How does a small protein grip a surface where carboxylates lie beside exposed hydrophobic side chains? Acidic groups are costly to pull out of water without a partner, while nonpolar groups gain from being covered. This was the problem posed by a mostly helical site on a Sphingomonas toxin of the RelE/ParE family, part of a type II toxin-antitoxin system. Every complex described here was modelled, and every binding outcome was predicted from those models rather than measured.

The target sequence was: MAEYRLTPRAQRDLDGVFDYTVARWGVAQAMRYTDFIEAACADAAEAPQQAQGCANIRPGYRRRSVEQHVVYFRPTSYGIAVIRILHQRMDATRHL

The 82-residue minibinder began as: MSRRRRRRRRRMVRPLRRVRYLLERFKRIVRAGRPIKDSPDGRRAREAIETLREYLRAVDPGDEEIREEIRELRRELRALLA

Predicted structure:
């Protein structure tokens, strides 16, 4: 069974997304939105090599867009390690 | 355990962690002497309680561990609104 695991930094990213969404759209929406993000992480873990590569940013990293965010991760023996969860308008080269 | 049941249980782990995250933050506020009942955080706590009620109706009746966690979270949130 493939797993996804968030690094401490990726966990802080997700908490920030949640807090921002709670403040703007309430708890129910924030729970749905962050669940979409984590569901995308789980889906990526099942087939990590099918995701888009990020070689021009970091060799070995892959990415998956979900709603207004991009999940950056690397494949592992257990599935994936999620490195960052960044808003799609952020410059990944400045934040990876 | 069937593939479908395992997938449903995994879906509950994530939202329950989010509610616990909120609960711990609200507990710190109340411990500092600031009630949340009539504040924006009180509204958010009530939203979380209702969302958890919806989850409880959706969770497989046989998943007693998940169901009990939901009930406990609702009790803790209500206690902060008393």
């Amino acid at each position: 069974m493939a797993e996804y695991r968030l690094t401490p930094r990726a966990q802080r990213d997700l908490d920030g997304v949640f807090d921002y969404t709670v403040a703007r759209w309430g708890v129910a929406q924030a729970m749905r939105y962050t669940d979409f993000i984590e569901a995308a992480c789980a889906d990526a873990a099942e087939a990590p090599q099918q995701a888009q590569g990020c070689a021009n940013i970091r060799p070995g990293y892959r990415r998956r867009s979900v709603e207004q965010h991009v999940v950056y991760f690397r494949p592992t023996s257990y599935g994936i390690a999620v490195i960052r969860i960044l808003h799609q308008r952020m410059d990944a080269t400045r934040h990876l | 355990m069937s593939r479908r049941r395992r997938r449903r249980r995994r879906r509950m782990v994530r939202p329950l962690r989010r509610v616990r995250y909120l609960l711990e933050r609200f507990k710190r506020i109340v411990r500092a002497g600031r009630p949340i009942k009539d504040s924006p955080d009180g509204r958010r706590a009530r939203e979380a309680i209702e969302t958890l009620r919806e989850y409880l109706r959706a969770v497989d009746p046989g998943d007693e561990e998940i169901r009990e966690e939901i009930r406990e979270l609702r009790r803790e949130l209500r206690a902060l609104l008393a």

Each variant was made by mutating the baseline, the best binder up to that point, and was compared with it.

With Arg10Val and Glu47Tyr, the predicted affinity of the binder for the target fell steeply. In the starting design, Glu47 on the binder's second helix lay against target Val27 and hydrogen-bonded to its backbone, while binder Arg10 on the first helix only grazed target Met1. The variant could not be placed reliably on the target, and neither mutation could be blamed alone.

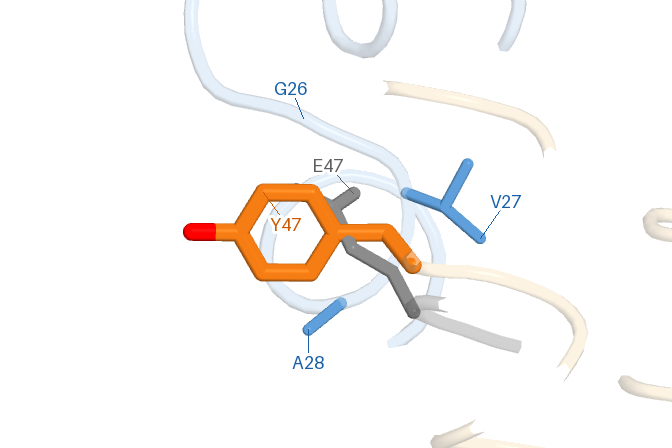
Glu47Tyr near target Gly26, Val27 and Ala28, with the old side chain gray, the new one orange and target residues blue. These views use one predicted model apiece and draw its polar contacts as dashes; the text goes by what most predictions agree on, which may be fewer bonds.

Following Arg17Lys and Leu22Lys, computed affinity decreased sharply from the baseline. Binder Arg17 had formed a salt bridge with target Glu38, and binder Leu22 had covered target Phe18 and Val27. No trustworthy arrangement emerged for the variant. Putting a charge against nonpolar residues seemed the likelier fault, though the mutations were not separated.

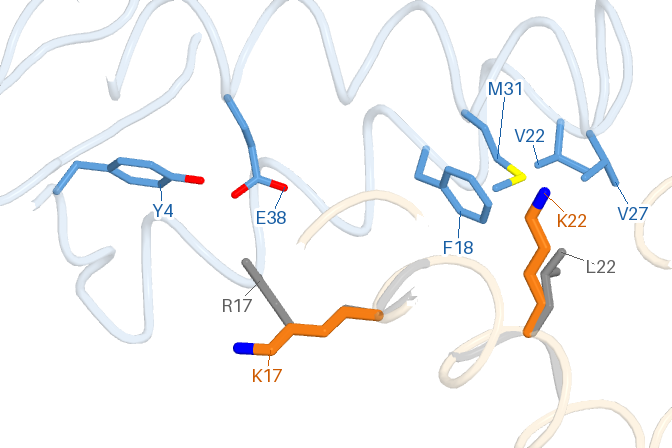
Leu22Lys and Arg17Lys, laid onto the earlier design's pose, with target Phe18, Val27, Glu38 and neighbours.

The Glu47Met variant was predicted to bind far worse. Methionine kept neither the backbone hydrogen bond nor the packing at target Val27, and found no lasting partner. A new salt bridge from binder Arg7 to target Asp43 apparently could not compensate.

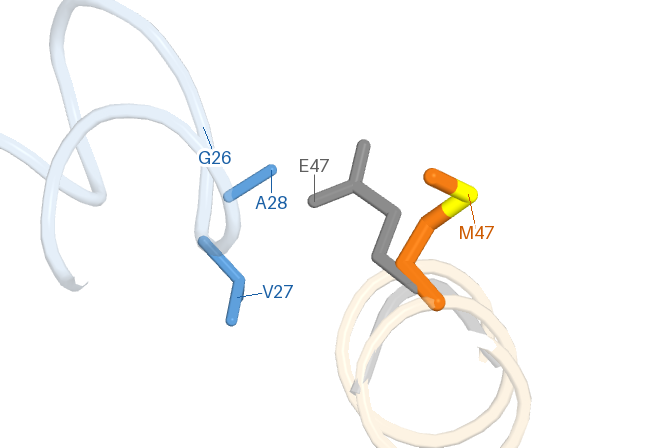
Glu47Met beside target Gly26, Val27 and Ala28.

The Tyr21Arg variant was expected to bind on par with the baseline. On the binder's first helix, tyrosine had rested on target Asp15, Phe18 and Asp19, hydrogen-bonding to the last. Arginine left Phe18 but formed salt bridges with both aspartates. Binder Arg14 meanwhile switched from target Asp35 to Glu38, and binder Arg17 and Arg18 lost salt bridges, so gains and losses may have cancelled. The starting design remained the baseline.

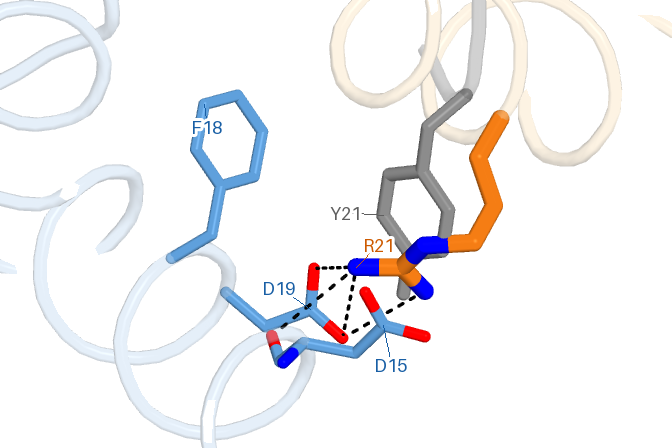
Tyr21Arg with target Asp15, Phe18 and Asp19.

With Tyr21Arg and Thr51Val together, predicted affinity rose. Binder Arg21 paired with the same aspartates as before. On the second helix, Thr51 had touched target Met31, whereas valine reached target Ala28 as well. Valine resembles threonine in shape but has a methyl in place of the hydroxyl, which plausibly suited this nonpolar patch. Since Tyr21Arg alone had been neutral, the comparison pointed to Thr51Val, at least in the presence of Arg21. Both mutations were carried forward.

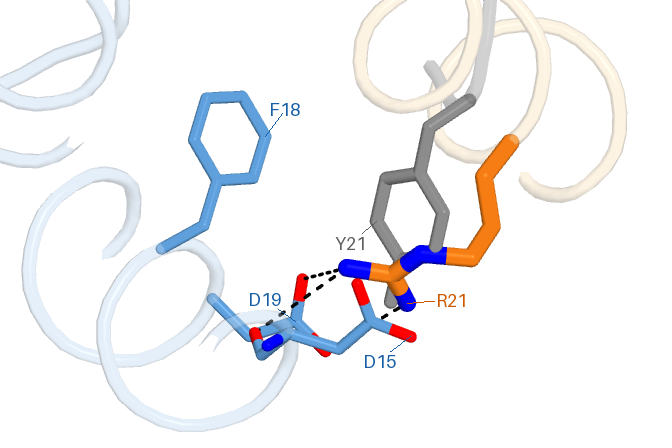
Tyr21Arg in the double mutant, with target Asp15, Phe18 and Asp19.

After Pro15Arg, modelled affinity increased over the new baseline. The proline, in the binder's first helix, had only brushed target Met31 and Asp35; arginine formed a salt bridge with Asp35. Binder Arg18 settled onto target Met31 as binder Val51 left it, and binder Tyr55 lost a hydrogen bond to Asp35. The charge pair probably helped, and removing proline, which lacks a backbone NH, may have steadied the helix. This variant became the baseline.

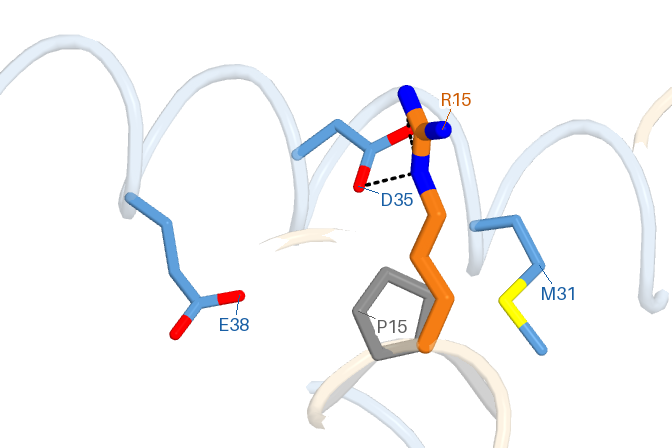
Pro15Arg with target Met31, Asp35 and Glu38.

The variant carrying Arg17Glu and Arg21Gln was predicted to bind worse. In the baseline, binder Arg17 lay against target Gln11 and paired with target Asp15, while binder Arg21 paired with target Asp15 and Asp19. Glutamate held no steady contact, glutamine scarcely reached Asp15, and binder Arg18 lost its polar links to target Thr34 and Asp35. Removing positive charge and adding negative charge opposite an acidic patch was a likely cause, and the pair was discarded.

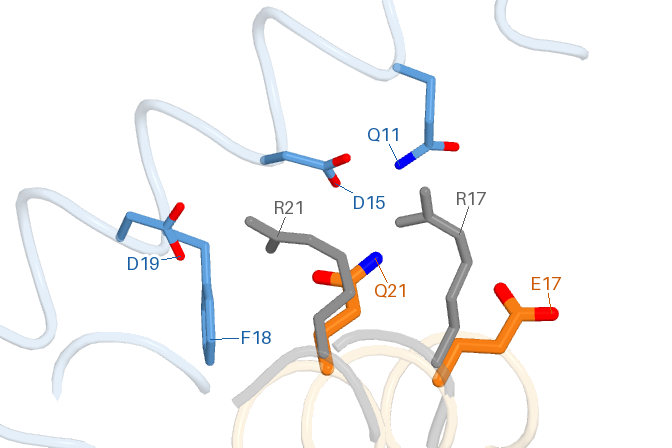
Arg21Gln and Arg17Glu with target Gln11, Asp15, Phe18 and Asp19.

The Glu47Ala variant was expected to match the baseline in binding. Alanine gave up the backbone hydrogen bond but still touched target Val27. Elsewhere, binder Arg7 gained a salt bridge to target Glu46, and binder Arg44 lost a hydrogen bond to the backbone of target Ala23. Set beside the earlier methionine, this suggested that fitting against Val27 mattered more than bonding to it. Glu47 was retained.

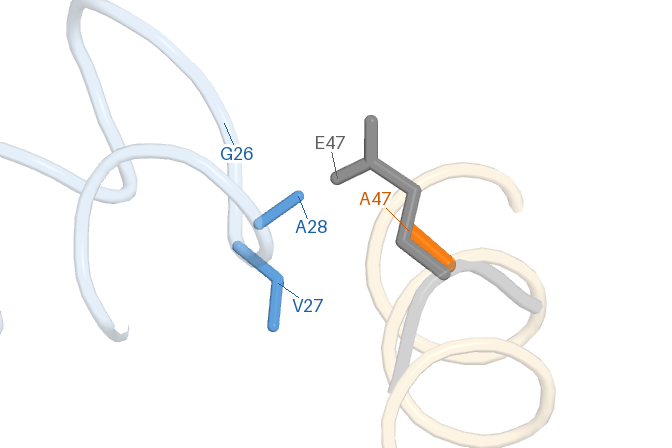
Glu47Ala beside target Gly26, Val27 and Ala28.

With Arg17Ala, predicted affinity stayed where it was. Alanine lost the contact with target Gln11 and the salt bridge to target Asp15, while binder Arg21 added a hydrogen bond to that aspartate's backbone. Arg17 thus looked dispensable, suggesting that the earlier Arg17Glu and Arg21Gln pair had suffered from the added negative charge, the change at position 21, or the loss of both arginines at once. The baseline was unchanged.

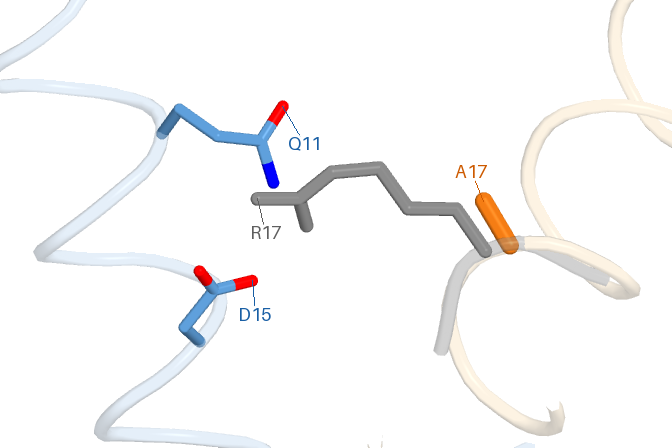
Arg17Ala with target Gln11 and Asp15.

Following Arg15Asp, computed affinity decreased relative to the baseline. The binder's new aspartate touched target Met31 but could not replace the salt bridge to target Asp35, which it would tend to repel. Binder Arg14 picked up Asp35, but binder Arg18 lost its bridge there, and both Arg18 and binder Val19 came away from Met31. The result supported a role for positive charge at position 15, and arginine stayed.

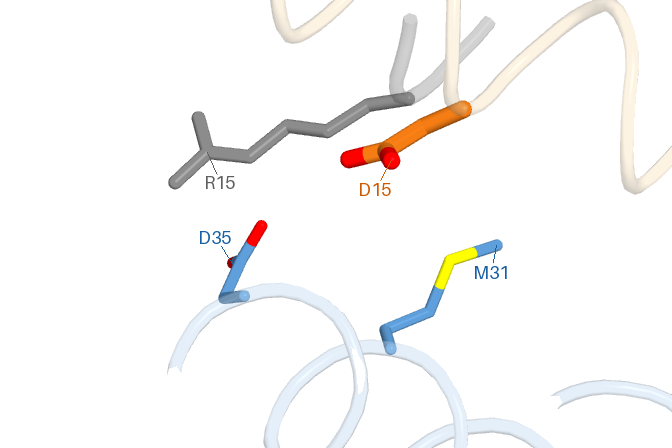
Arg15Asp with target Met31 and Asp35.

The variant combining Arg21Tyr and Asp41Gly bound about equally well, according to the prediction. Tyrosine again lay across target Asp15, Phe18 and Asp19, and binder Arg25 took over the salt bridge to Asp19, while binder Arg17 lost its contacts. Position 41, on the binder's second helix, had no stable target contact with either residue. Aromatic packing and charge pairing seemed comparable options at position 21, and neither mutation was kept.

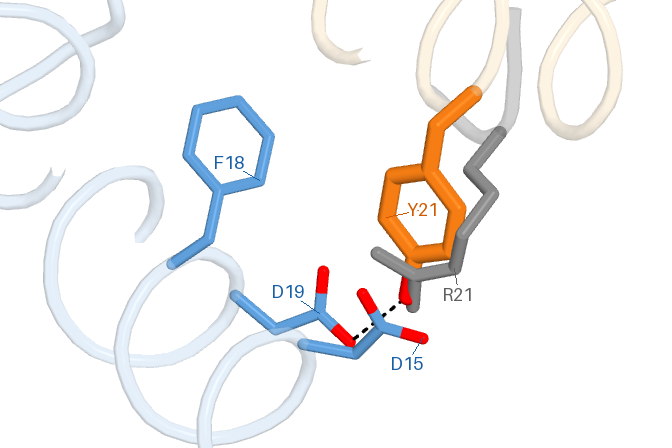
Arg21Tyr with target Asp15, Phe18 and Asp19.

The Glu47Asp variant was expected to show binding level with the baseline. The shorter acid lost the backbone hydrogen bond yet remained against target Val27. Like alanine, it implied that the bond was optional, and it was likewise set aside.

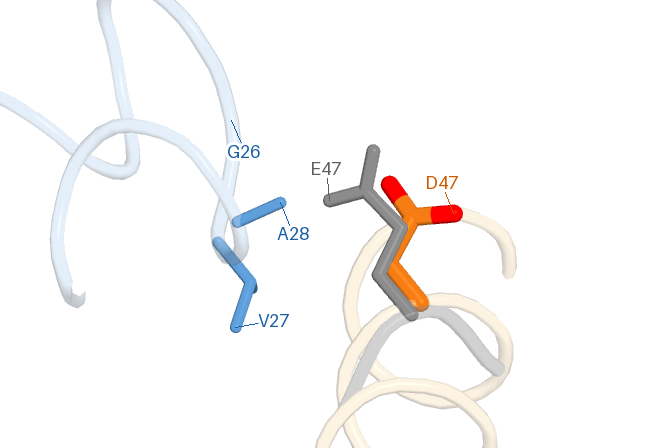
Glu47Asp beside target Gly26, Val27 and Ala28.

With Val51Ala, modelled affinity fell. Valine had rested on target Ala28; alanine touched target Met31 instead, and binder Arg18 lost its hold on target Met31 and Thr34. New contacts from binder Arg7 near the target's N-terminus came with a close approach of like charges, binder Arg10 and target Arg5. Valine was kept, apparently offering nonpolar bulk that neither alanine nor threonine matched.

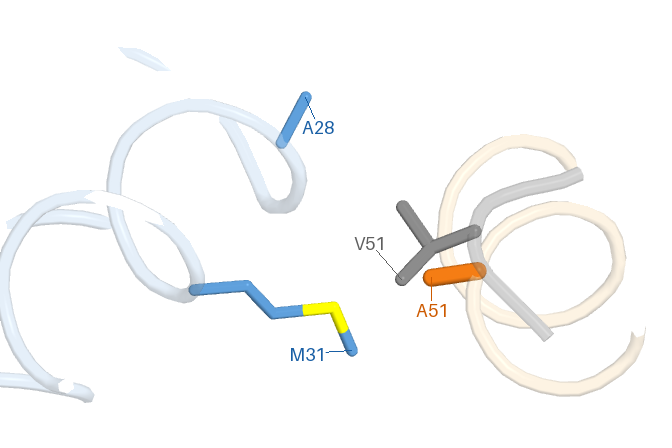
Val51Ala with target Ala28 and Met31.

After Arg44Lys, predicted affinity was maintained. On the binder's second helix, lysine lay against target Val22 and Val27 as arginine had, without the hydrogen bond to the backbone of target Ala23. The aliphatic stem common to both side chains probably did the useful work. The baseline kept arginine.

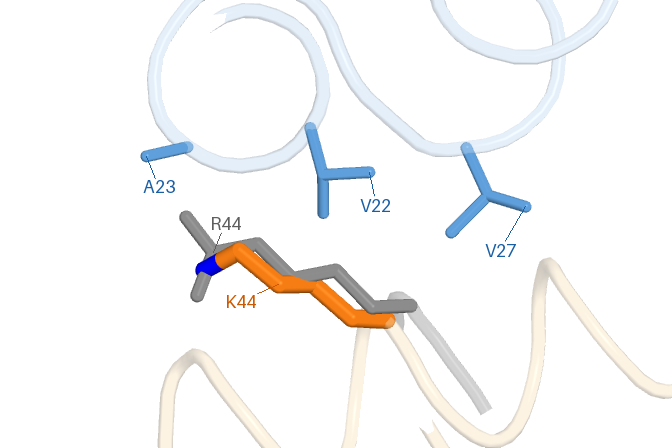
Arg44Lys with target Val22, Ala23 and Val27.

The Arg14Ser variant was predicted to bind better. Arginine had leaned on target Tyr4 and formed a salt bridge with target Glu38, whereas serine simply hydrogen-bonded to Glu38. That local exchange did not explain the gain. Farther along the helix, however, binder Arg6 now met target Met1, and binder Arg7 reached target Ala42 and paired with Asp43. A smaller side chain may have let this end of the helix seat more closely. The mutation was carried forward.

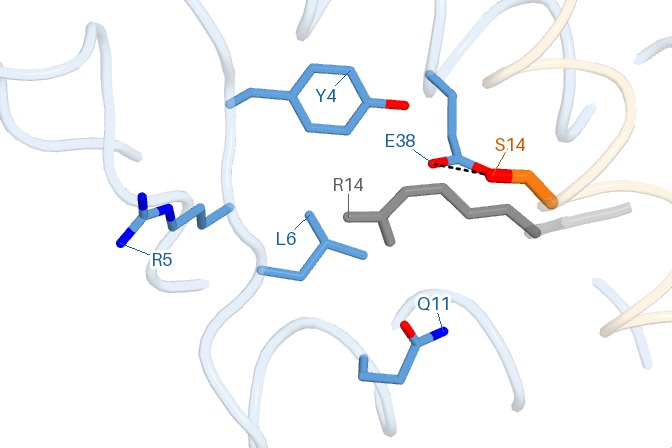
Arg14Ser with target Tyr4, Arg5, Leu6, Gln11 and Glu38.

The variant with Arg10Thr and Glu47Pro was expected to bind much more weakly than the baseline. Binder Arg10 had lain against target Tyr4 and bonded to its backbone; threonine made no persistent contact. Binder Glu47 had nestled against target Gly26 and Val27, bonding to the backbone of Val27 and Ala28; proline merely skimmed Ala28. The binder shifted on the target, and its Arg7 lost target Ala42 and Asp43. Proline may have distorted the second helix, but its effect could not be separated from that of Arg10Thr. Both were dropped.

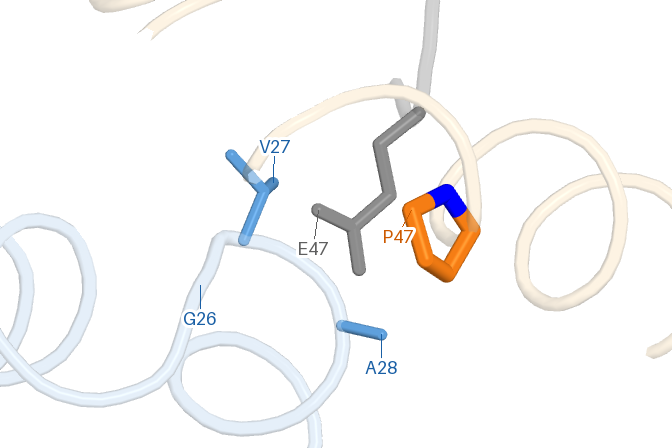
Glu47Pro beside target Gly26, Val27 and Ala28.

The best design overall carried Arg14Ser, Pro15Arg, Tyr21Arg and Thr51Val. It was predicted to bind far better than the start, with a confidently modelled interface.

Its sequence was: MSRRRRRRRRRMVSRLRRVRRLLERFKRIVRAGRPIKDSPDGRRAREAIEVLREYLRAVDPGDEEIREEIRELRRELRALLA

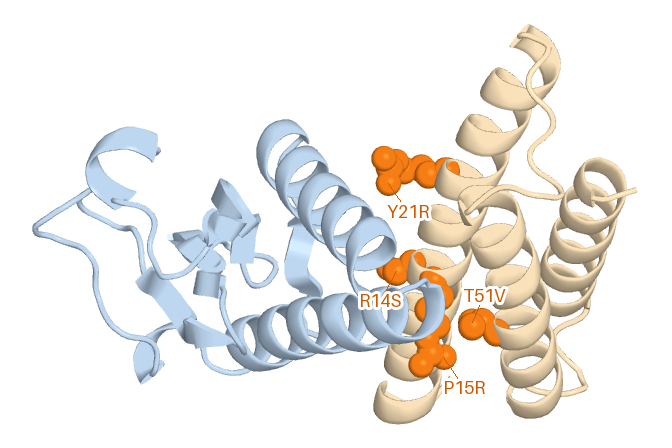
The whole final complex, with the target pale blue, the binder pale orange and side chains that differ from the start as orange spheres.

The predictions favored a positively charged first helix along the target's acidic residues. Binder position 15 did best as arginine facing target Asp35, beside binder Arg18, which was never mutated but spanned target Phe18, Met31, Thr34, Asp35 and Glu38. Arginine was not needed everywhere: binder position 14 preferred a small polar serine, 17 tolerated alanine, and 21 accepted either arginine or tyrosine opposite target Asp15 and Asp19.

Over the target's nonpolar Val22, Val27, Ala28 and Met31, the models favored valine at binder position 51, a retained leucine at 22, long-stemmed arginine or lysine at 44, and a residue at 47 that stayed against Val27, whether glutamate, aspartate or alanine. They argued against aspartate at 15, alanine at 51 and methionine at 47. On the weaker evidence of paired mutations, they also discouraged lysine at 22, tyrosine or proline at 47, and glutamate at 17 combined with glutamine at 21.